# Designing a minibinder for a DUF1232 domain-containing protein

The target was a DUF1232 domain-containing protein from Alcaligenaceae.

Target sequence: MFSRNKSKVNNEASDTEYANSFKKIGSRLGKPLLEKGLTLYYALRSPKTPKWAKRVIYGALAYLFLPIDAIPDLLPGVGFTDDLSVVAGALVTIAAYITPEIKQKARDSMFKWFPKYKD

Starting binder sequence: SEEEIISLLFEALSSGDSPEAIREVIRKTEDLIRRYEDNGGDPEDIEILEVMLDIFRQKLRIREREEARAAQ

Predicted starting complex, target first:
Amino acid sequence: MFSRNKSKVNNEASDTEYANSFKKIGSRLGKPLLEKGLTLYYALRSPKTPKWAKRVIYGALAYLFLPIDAIPDLLPGVGFTDDLSVVAGALVTIAAYITPEIKQKARDSMFKWFPKYKD
Amino acid sequence: SEEEIISLLFEALSSGDSPEAIREVIRKTEDLIRRYEDNGGDPEDIEILEVMLDIFRQKLRIREREEARAAQ
């Protein structure tokens, strides 16, 4: 049961709430996939990103919902390559909307939540 | 609305991996699709929800298979 108060949530508070979801997944995904996933997330939140690009992002982020361990068990040779290929393909498809600001937000969030990933 | 779709996505990402939790996310996604279809919602939003639904259903199958194996 999520017991957070119903106080009005702004973009910064919303980002903090979603951080725990990425933190849970990110410890299992590793640095490259987490960084790419966060890049997609911040692109999703950007007002410059058109609806068709948001569709690509939603699909890629929902794909991160899948447990990596279970996919390799069911389809040998598909898991890790397919996960990274899906996220990387999404980033290439929407590259025009991936700004330096978005990349920096992704890196800042990754370092804040996972200091061990900082170089 | 876009806010509903984002909220649903992050509910899915923050949910546990239990089949019950996944079924609830699936049910909410199906409900959103129906509401958008009934109210003439943006077809692109419906496509997004359908992609998400397919992925959530795949996760449910994987989790159910894993639980069946663990019960052996």

Every structure and binding outcome described here was predicted by computation, not measured.

## Leu9Val + Leu13Met

This variant came out behind the starting design in the prediction. In binder helix 1, Leu9 had packed against target Tyr58, Leu61 and Ala62, and Leu13 against target Ile25 and Phe65. The new complex could not be modelled reliably, leaving the cause uncertain, although valine may have been too short for its hydrophobic site. The starting design remained the current lead.

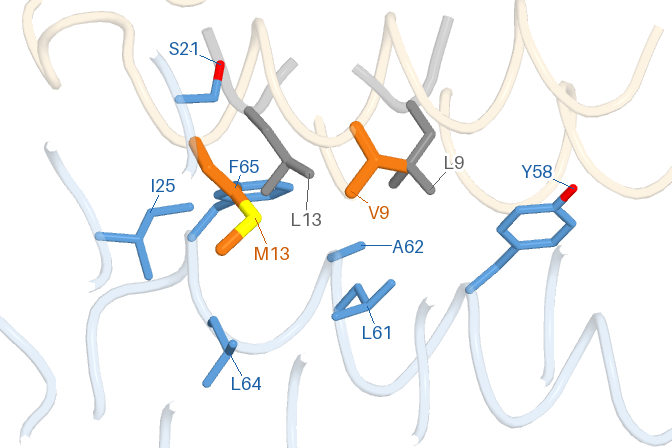
Leu9Val and Leu13Met near target Ile25, Tyr58, Leu61, Ala62 and Phe65, with old side chains in gray, new ones in orange and target residues in blue. In every panel, a dashed line is a polar contact in that particular model; the discussion ignores those that don't recur across predictions.

## Ser7Lys + Leu13Ala

These changes brought a large predicted gain, and the variant became the current lead. Lys7, like the serine, only grazed target Tyr18. Ala13 kept the contact with target Phe65 but lost Ile25. In helix 3, binder Val51 gained packing on target Arg55, while binder Ile62 left target Ala70. A smaller residue at 13 may have let the binder settle better, though neither change was tested alone.

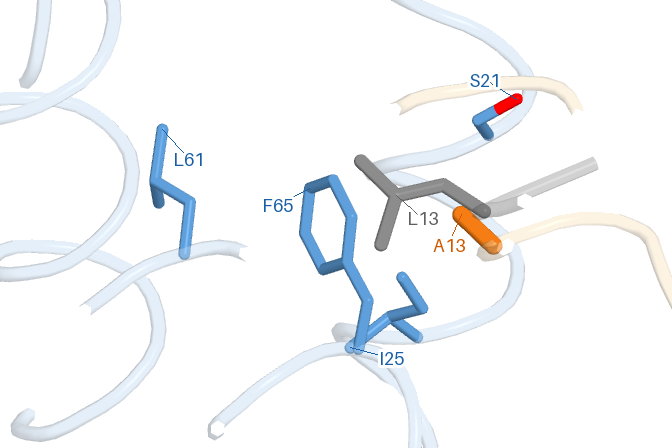
Leu13Ala beside target Ile25, Leu61 and Phe65.

## Glu2Asp + Ser14Asp

The pair was predicted to be helpful and was carried forward. Asp2 kept the salt bridge to target Lys54, without glutamate's packing. Ser14 had scarcely reached the target, whereas Asp14 hydrogen-bonded to target Ser21, and binder Ala13 now packed on target Ile25. The new hydrogen bond plausibly helped seat helix 1.

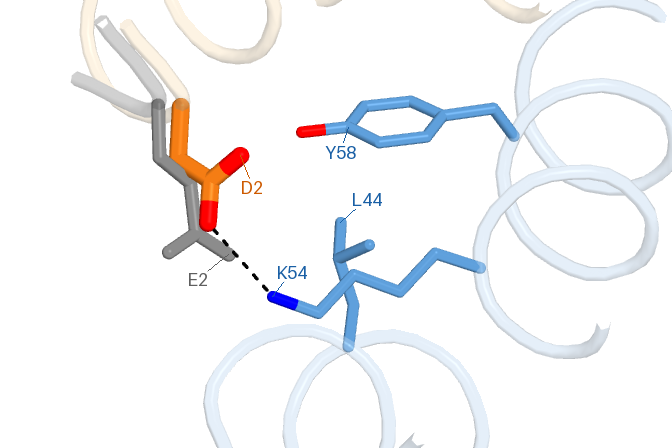
Glu2Asp with target Leu44, Lys54 and Tyr58.

## Asp2Gly + Ala13Ser

The result was a predicted loss, so the current lead stood. Gly2 traded the salt bridge with target Lys54 for a backbone hydrogen bond to target Tyr58. Ser13 still touched target Phe65 but no longer Ile25. Either the missing charge or a hydroxyl in a hydrophobic patch could have been responsible.

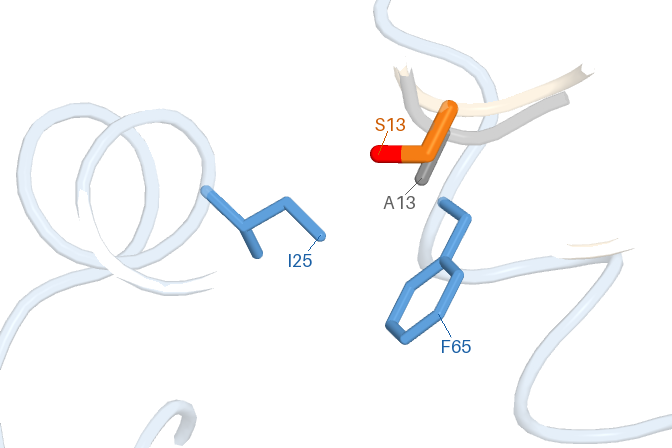
Ala13Ser next to target Ile25 and Phe65.

## Asp45Glu + Lys59Phe

These helix 3 changes were predicted to be harmless but offered no gain, and were not kept. Glu45 lost aspartate's salt bridge to target Lys51. Phe59 packed on target Leu66 as lysine had, and binder Ile62 picked up target Ile71 and Leu74. Either the bridge mattered little or the extra packing offset it.

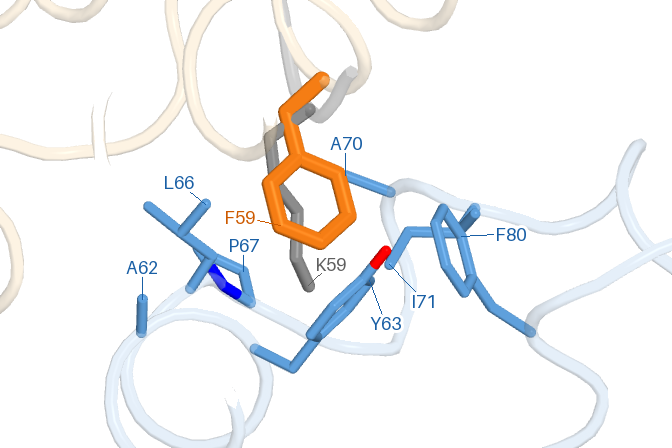
Lys59Phe among target Tyr63, Leu66, Pro67 and Ile71.

## Phe10Ser + Asp14Gln

This variant fell far behind in the prediction and was dropped. Binder Phe10 had nestled among target Tyr18, Ser21, Phe22, Tyr41 and Phe65, while Asp14 had bonded to Ser21. No dependable binding arrangement emerged, but a small polar serine would probably leave that largely aromatic pocket unfilled.

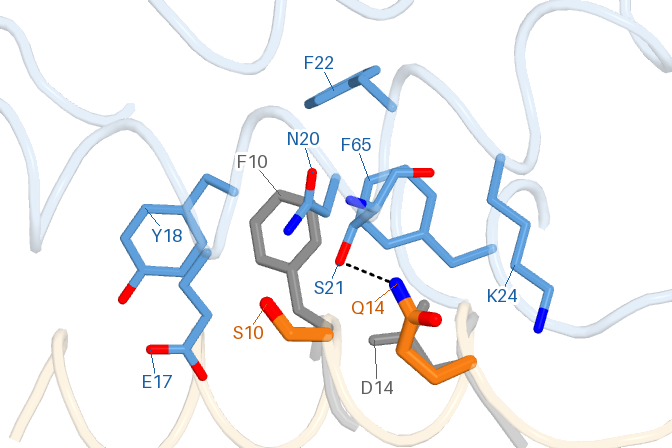
Phe10Ser and Asp14Gln near target Tyr18, Ser21, Phe22 and Phe65.

## Leu8Ile + Ile55Val

The variant came out ahead in the prediction and became the current lead. Binder position 8 made no stable contact before or after. Val55 kept target Ala62 and Tyr63 but lost Gly59. Binder Met52 gained target Ala62, and binder Ile22 gained target Leu66 as binder Phe56 left it. The shorter side chain may have eased the fit against a helix surface lined with small residues.

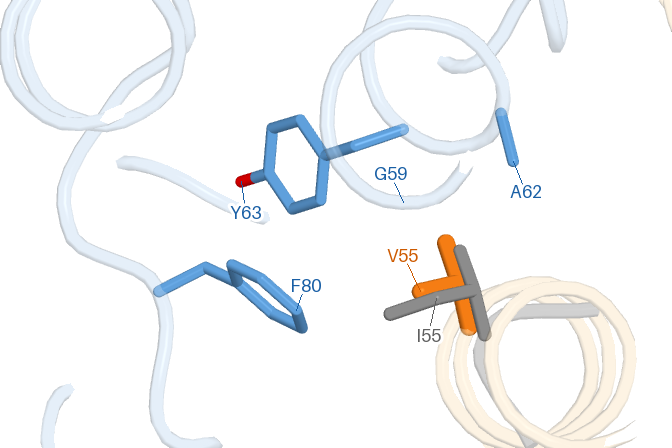
Ile55Val facing target Gly59, Ala62 and Tyr63.

## Glu44Phe + Phe56Tyr

Together these were expected to hurt badly, and neither was retained. Binder Phe44 added target Arg55 to glutamate's packing on Lys51, and binder Tyr56 added target Leu66 to Ala62. However, binder Asp45 lost its bridge to Lys51. The extra contacts may not have made up for removing an acid from a basic patch or putting a hydroxyl near hydrophobic residues.

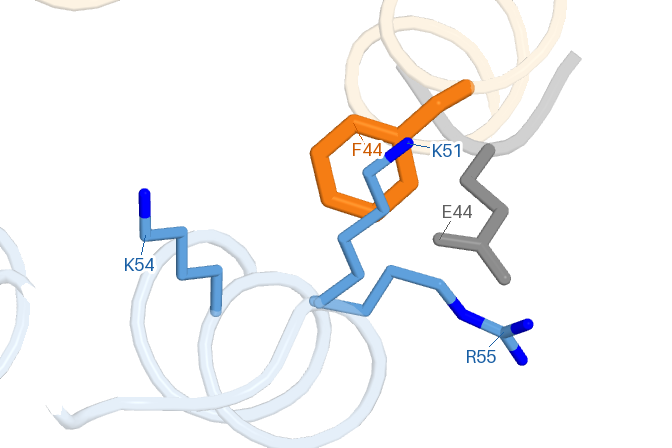
Glu44Phe beside target Lys51, Lys54 and Arg55.

## Glu66Gln + Glu67Leu

A predicted gain made this variant the current lead. Neither glutamate had held a stable contact, nor did Leu67, but binder Gln66 hydrogen-bonded to the backbone of target Asp69 and packed on target Leu74. Binder Lys59 lost a backbone bond to target Leu66 and gained a salt bridge with target Asp83. Shedding negative charge near the target's acidic loop may have helped.

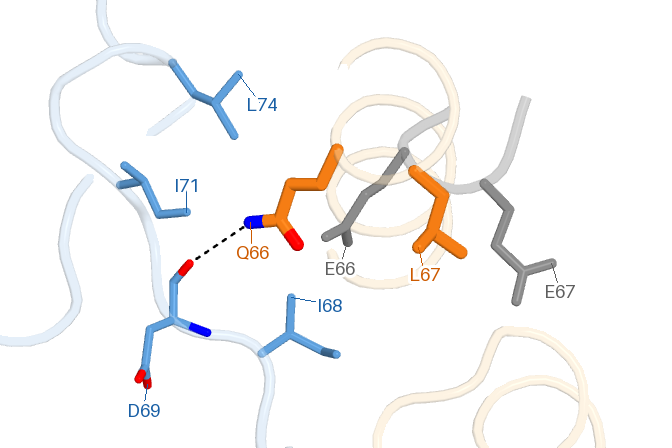
Glu66Gln and Glu67Leu near target Ile68, Asp69, Ile71 and Leu74.

## Asp17Gly + Gln66Glu

The prediction was essentially unchanged, and the current lead stayed. Glu66 lost glutamine's contacts, and binder Lys59 lost its bridge to target Asp83. In a binder loop, Asp17 had only brushed target Pro67 and Ile68, whereas Gly17 formed a backbone-to-backbone hydrogen bond with target Asp69. That bond may have compensated, or Gln66 may have contributed little.

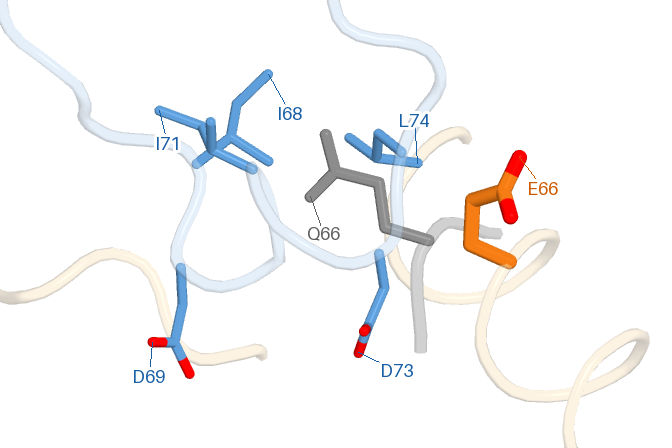
Gln66Glu by target Asp69, Asp73 and Leu74.

## Phe10Leu + Asp45Ser

A large predicted loss ruled this pair out. Binder Leu10 touched only target Glu17 and Tyr18, giving up Ser21, Phe22, Tyr41 and Phe65, and binder Ile6 and Ala13 also lost packing. Ser45 dropped the bridge to target Lys51, but binder Glu44 took it over. The vacated aromatic pocket was therefore the likelier cause.

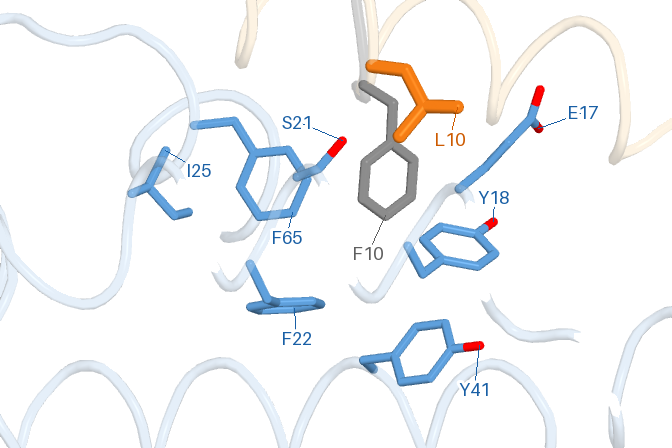
Phe10Leu with target Glu17, Tyr18, Phe22, Tyr41 and Phe65.

## Phe10Ile + Met52Arg

The combination was predicted to be very harmful and was discarded. Binder Phe10 had filled the aromatic pocket, and Met52 had lain against target Tyr58 and Ala62. The modelled complex was too uncertain to read. Isoleucine may have been a poor substitute for a flat ring, and arginine would have brought charge to a hydrophobic surface.

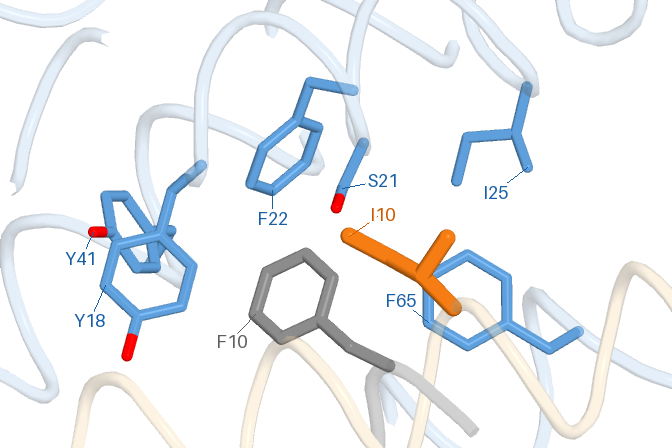
Phe10Ile amid target Tyr18, Phe22, Tyr41 and Phe65.

## Ile5Tyr + Val55Leu

The prediction put this variant far behind the current lead, which stayed in place. Binder Ile5 had packed on target Tyr58, and Val55 in the current lead on target Gly59, Ala62 and Tyr63. Both replacements were larger and might have crowded the interface, but no trustworthy arrangement was available to show it.

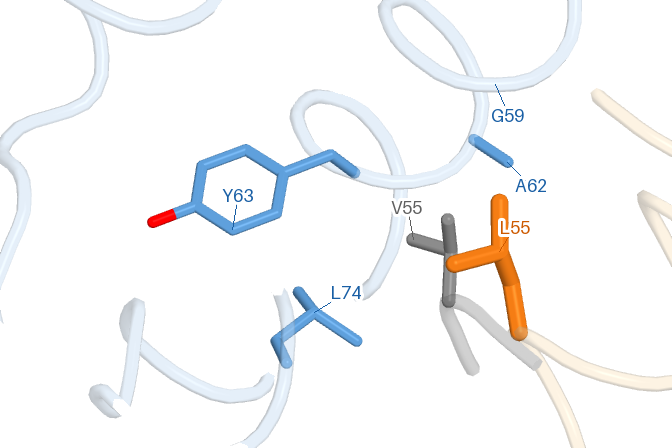
Val55Leu opposite target Gly59, Ala62 and Tyr63.

## Asp2Glu + Arg65Glu

These changes were neutral in the prediction and were not adopted. Binder Glu2 preserved the bridge to target Lys54, although binder Ile6 lost target Leu44. Binder position 65 stayed peripheral, skimming target Leu74 before and Leu75 after. Either acid seemed to serve at position 2, suggesting that the earlier gain owed more to Ser14Asp.

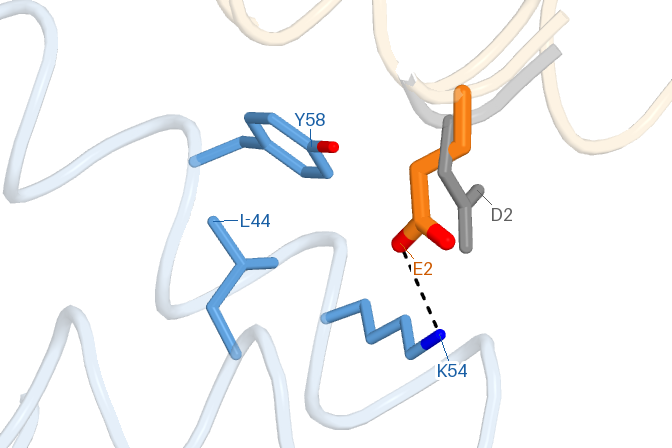
Asp2Glu with target Leu44, Lys54 and Tyr58.

## Met52Asp + Arg69Lys

The variant suffered a large predicted loss and was set aside. Binder Asp52 kept target Ala62 but lost Tyr58. Binder Lys69 lost arginine's packing on target Leu74 and its hydrogen bond to the backbone of target Asp73, and the bond from binder Gln66 to target Asp69 also disappeared. Both a charge on the hydrophobic face and a looser hold on the loop could have contributed.

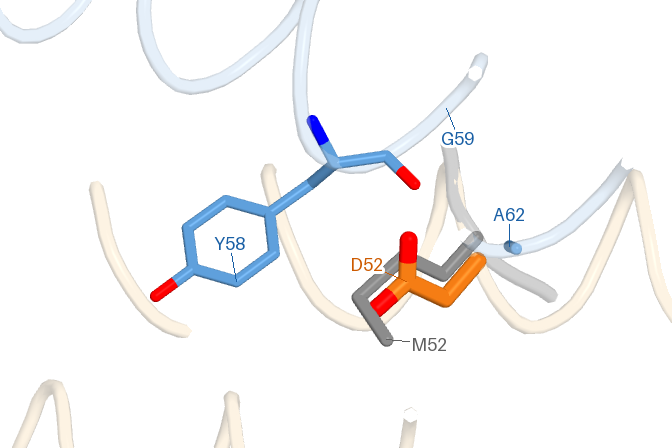
Met52Asp near target Tyr58, Gly59 and Ala62.

## Ile5Tyr + Phe56Asp

This pair was expected to hurt severely and was not kept. Binder Ile5 had rested on target Tyr58, and Phe56 on target Ala62 and Leu66. The prediction gave no reliable complex. Aspartate would suit that nonpolar site poorly, but Ile5Tyr had also appeared in an earlier large loss, so either change could have been responsible.

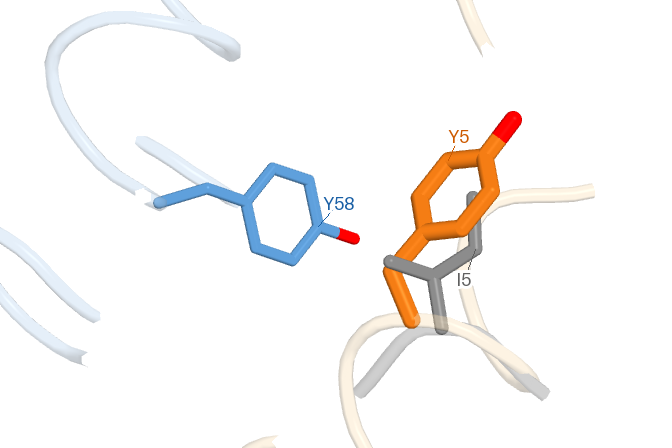
Ile5Tyr beside target Tyr58.

## The final design

The best design carried Glu2Asp + Ser7Lys + Leu8Ile + Leu13Ala + Ser14Asp + Ile55Val + Glu66Gln + Glu67Leu. It came out far ahead of the start in the prediction, with a confidently modelled interface.

Final binder sequence: SDEEIIKILFEAADSGDSPEAIREVIRKTEDLIRRYEDNGGDPEDIEILEVMLDVFRQKLRIRERQLARAAQ

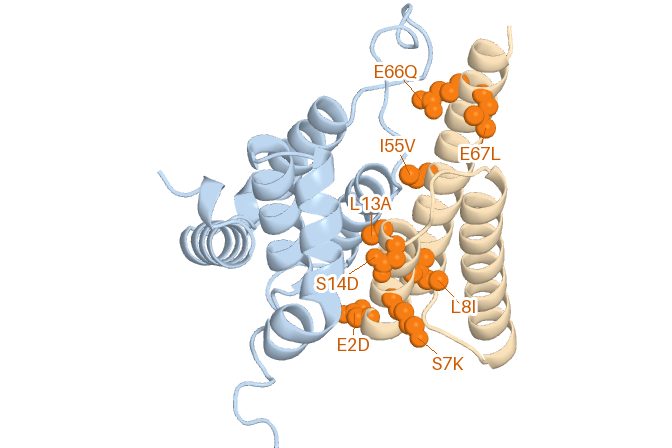
The final complex, with the target in pale blue, the binder in pale orange and side chains that differ from the start as orange spheres.

## What the target wants from a binder

The predictions favored a closely fitted hydrophobic core, though changes came in pairs and individual roles remained inferences. Binder Phe10 occupied the pocket of target Tyr18, Phe22, Tyr41 and Phe65, and every variant replacing it fell far behind. Binder Ile5, Ile6, Leu9, Ile48 and Met52 surrounded target Tyr58, and binder Phe56 covered target Ala62 and Leu66. Small nonpolar residues were favored at binder positions 13 (alanine) and 55 (valine).

At the edges, the favored designs had an acid at binder position 2 for target Lys54, Asp14 for target Ser21, and acids facing target Lys51 and Arg55. Binder Lys59, Gln66 and Arg69 hydrogen-bonded to the backbone of the target's acidic loop, although variants replacing Lys59 or Gln66 held level.

The predictions argued against losing the ring at binder position 10, adding bulk at 5 or 55, and placing charged or polar groups at 13, 52 or 56.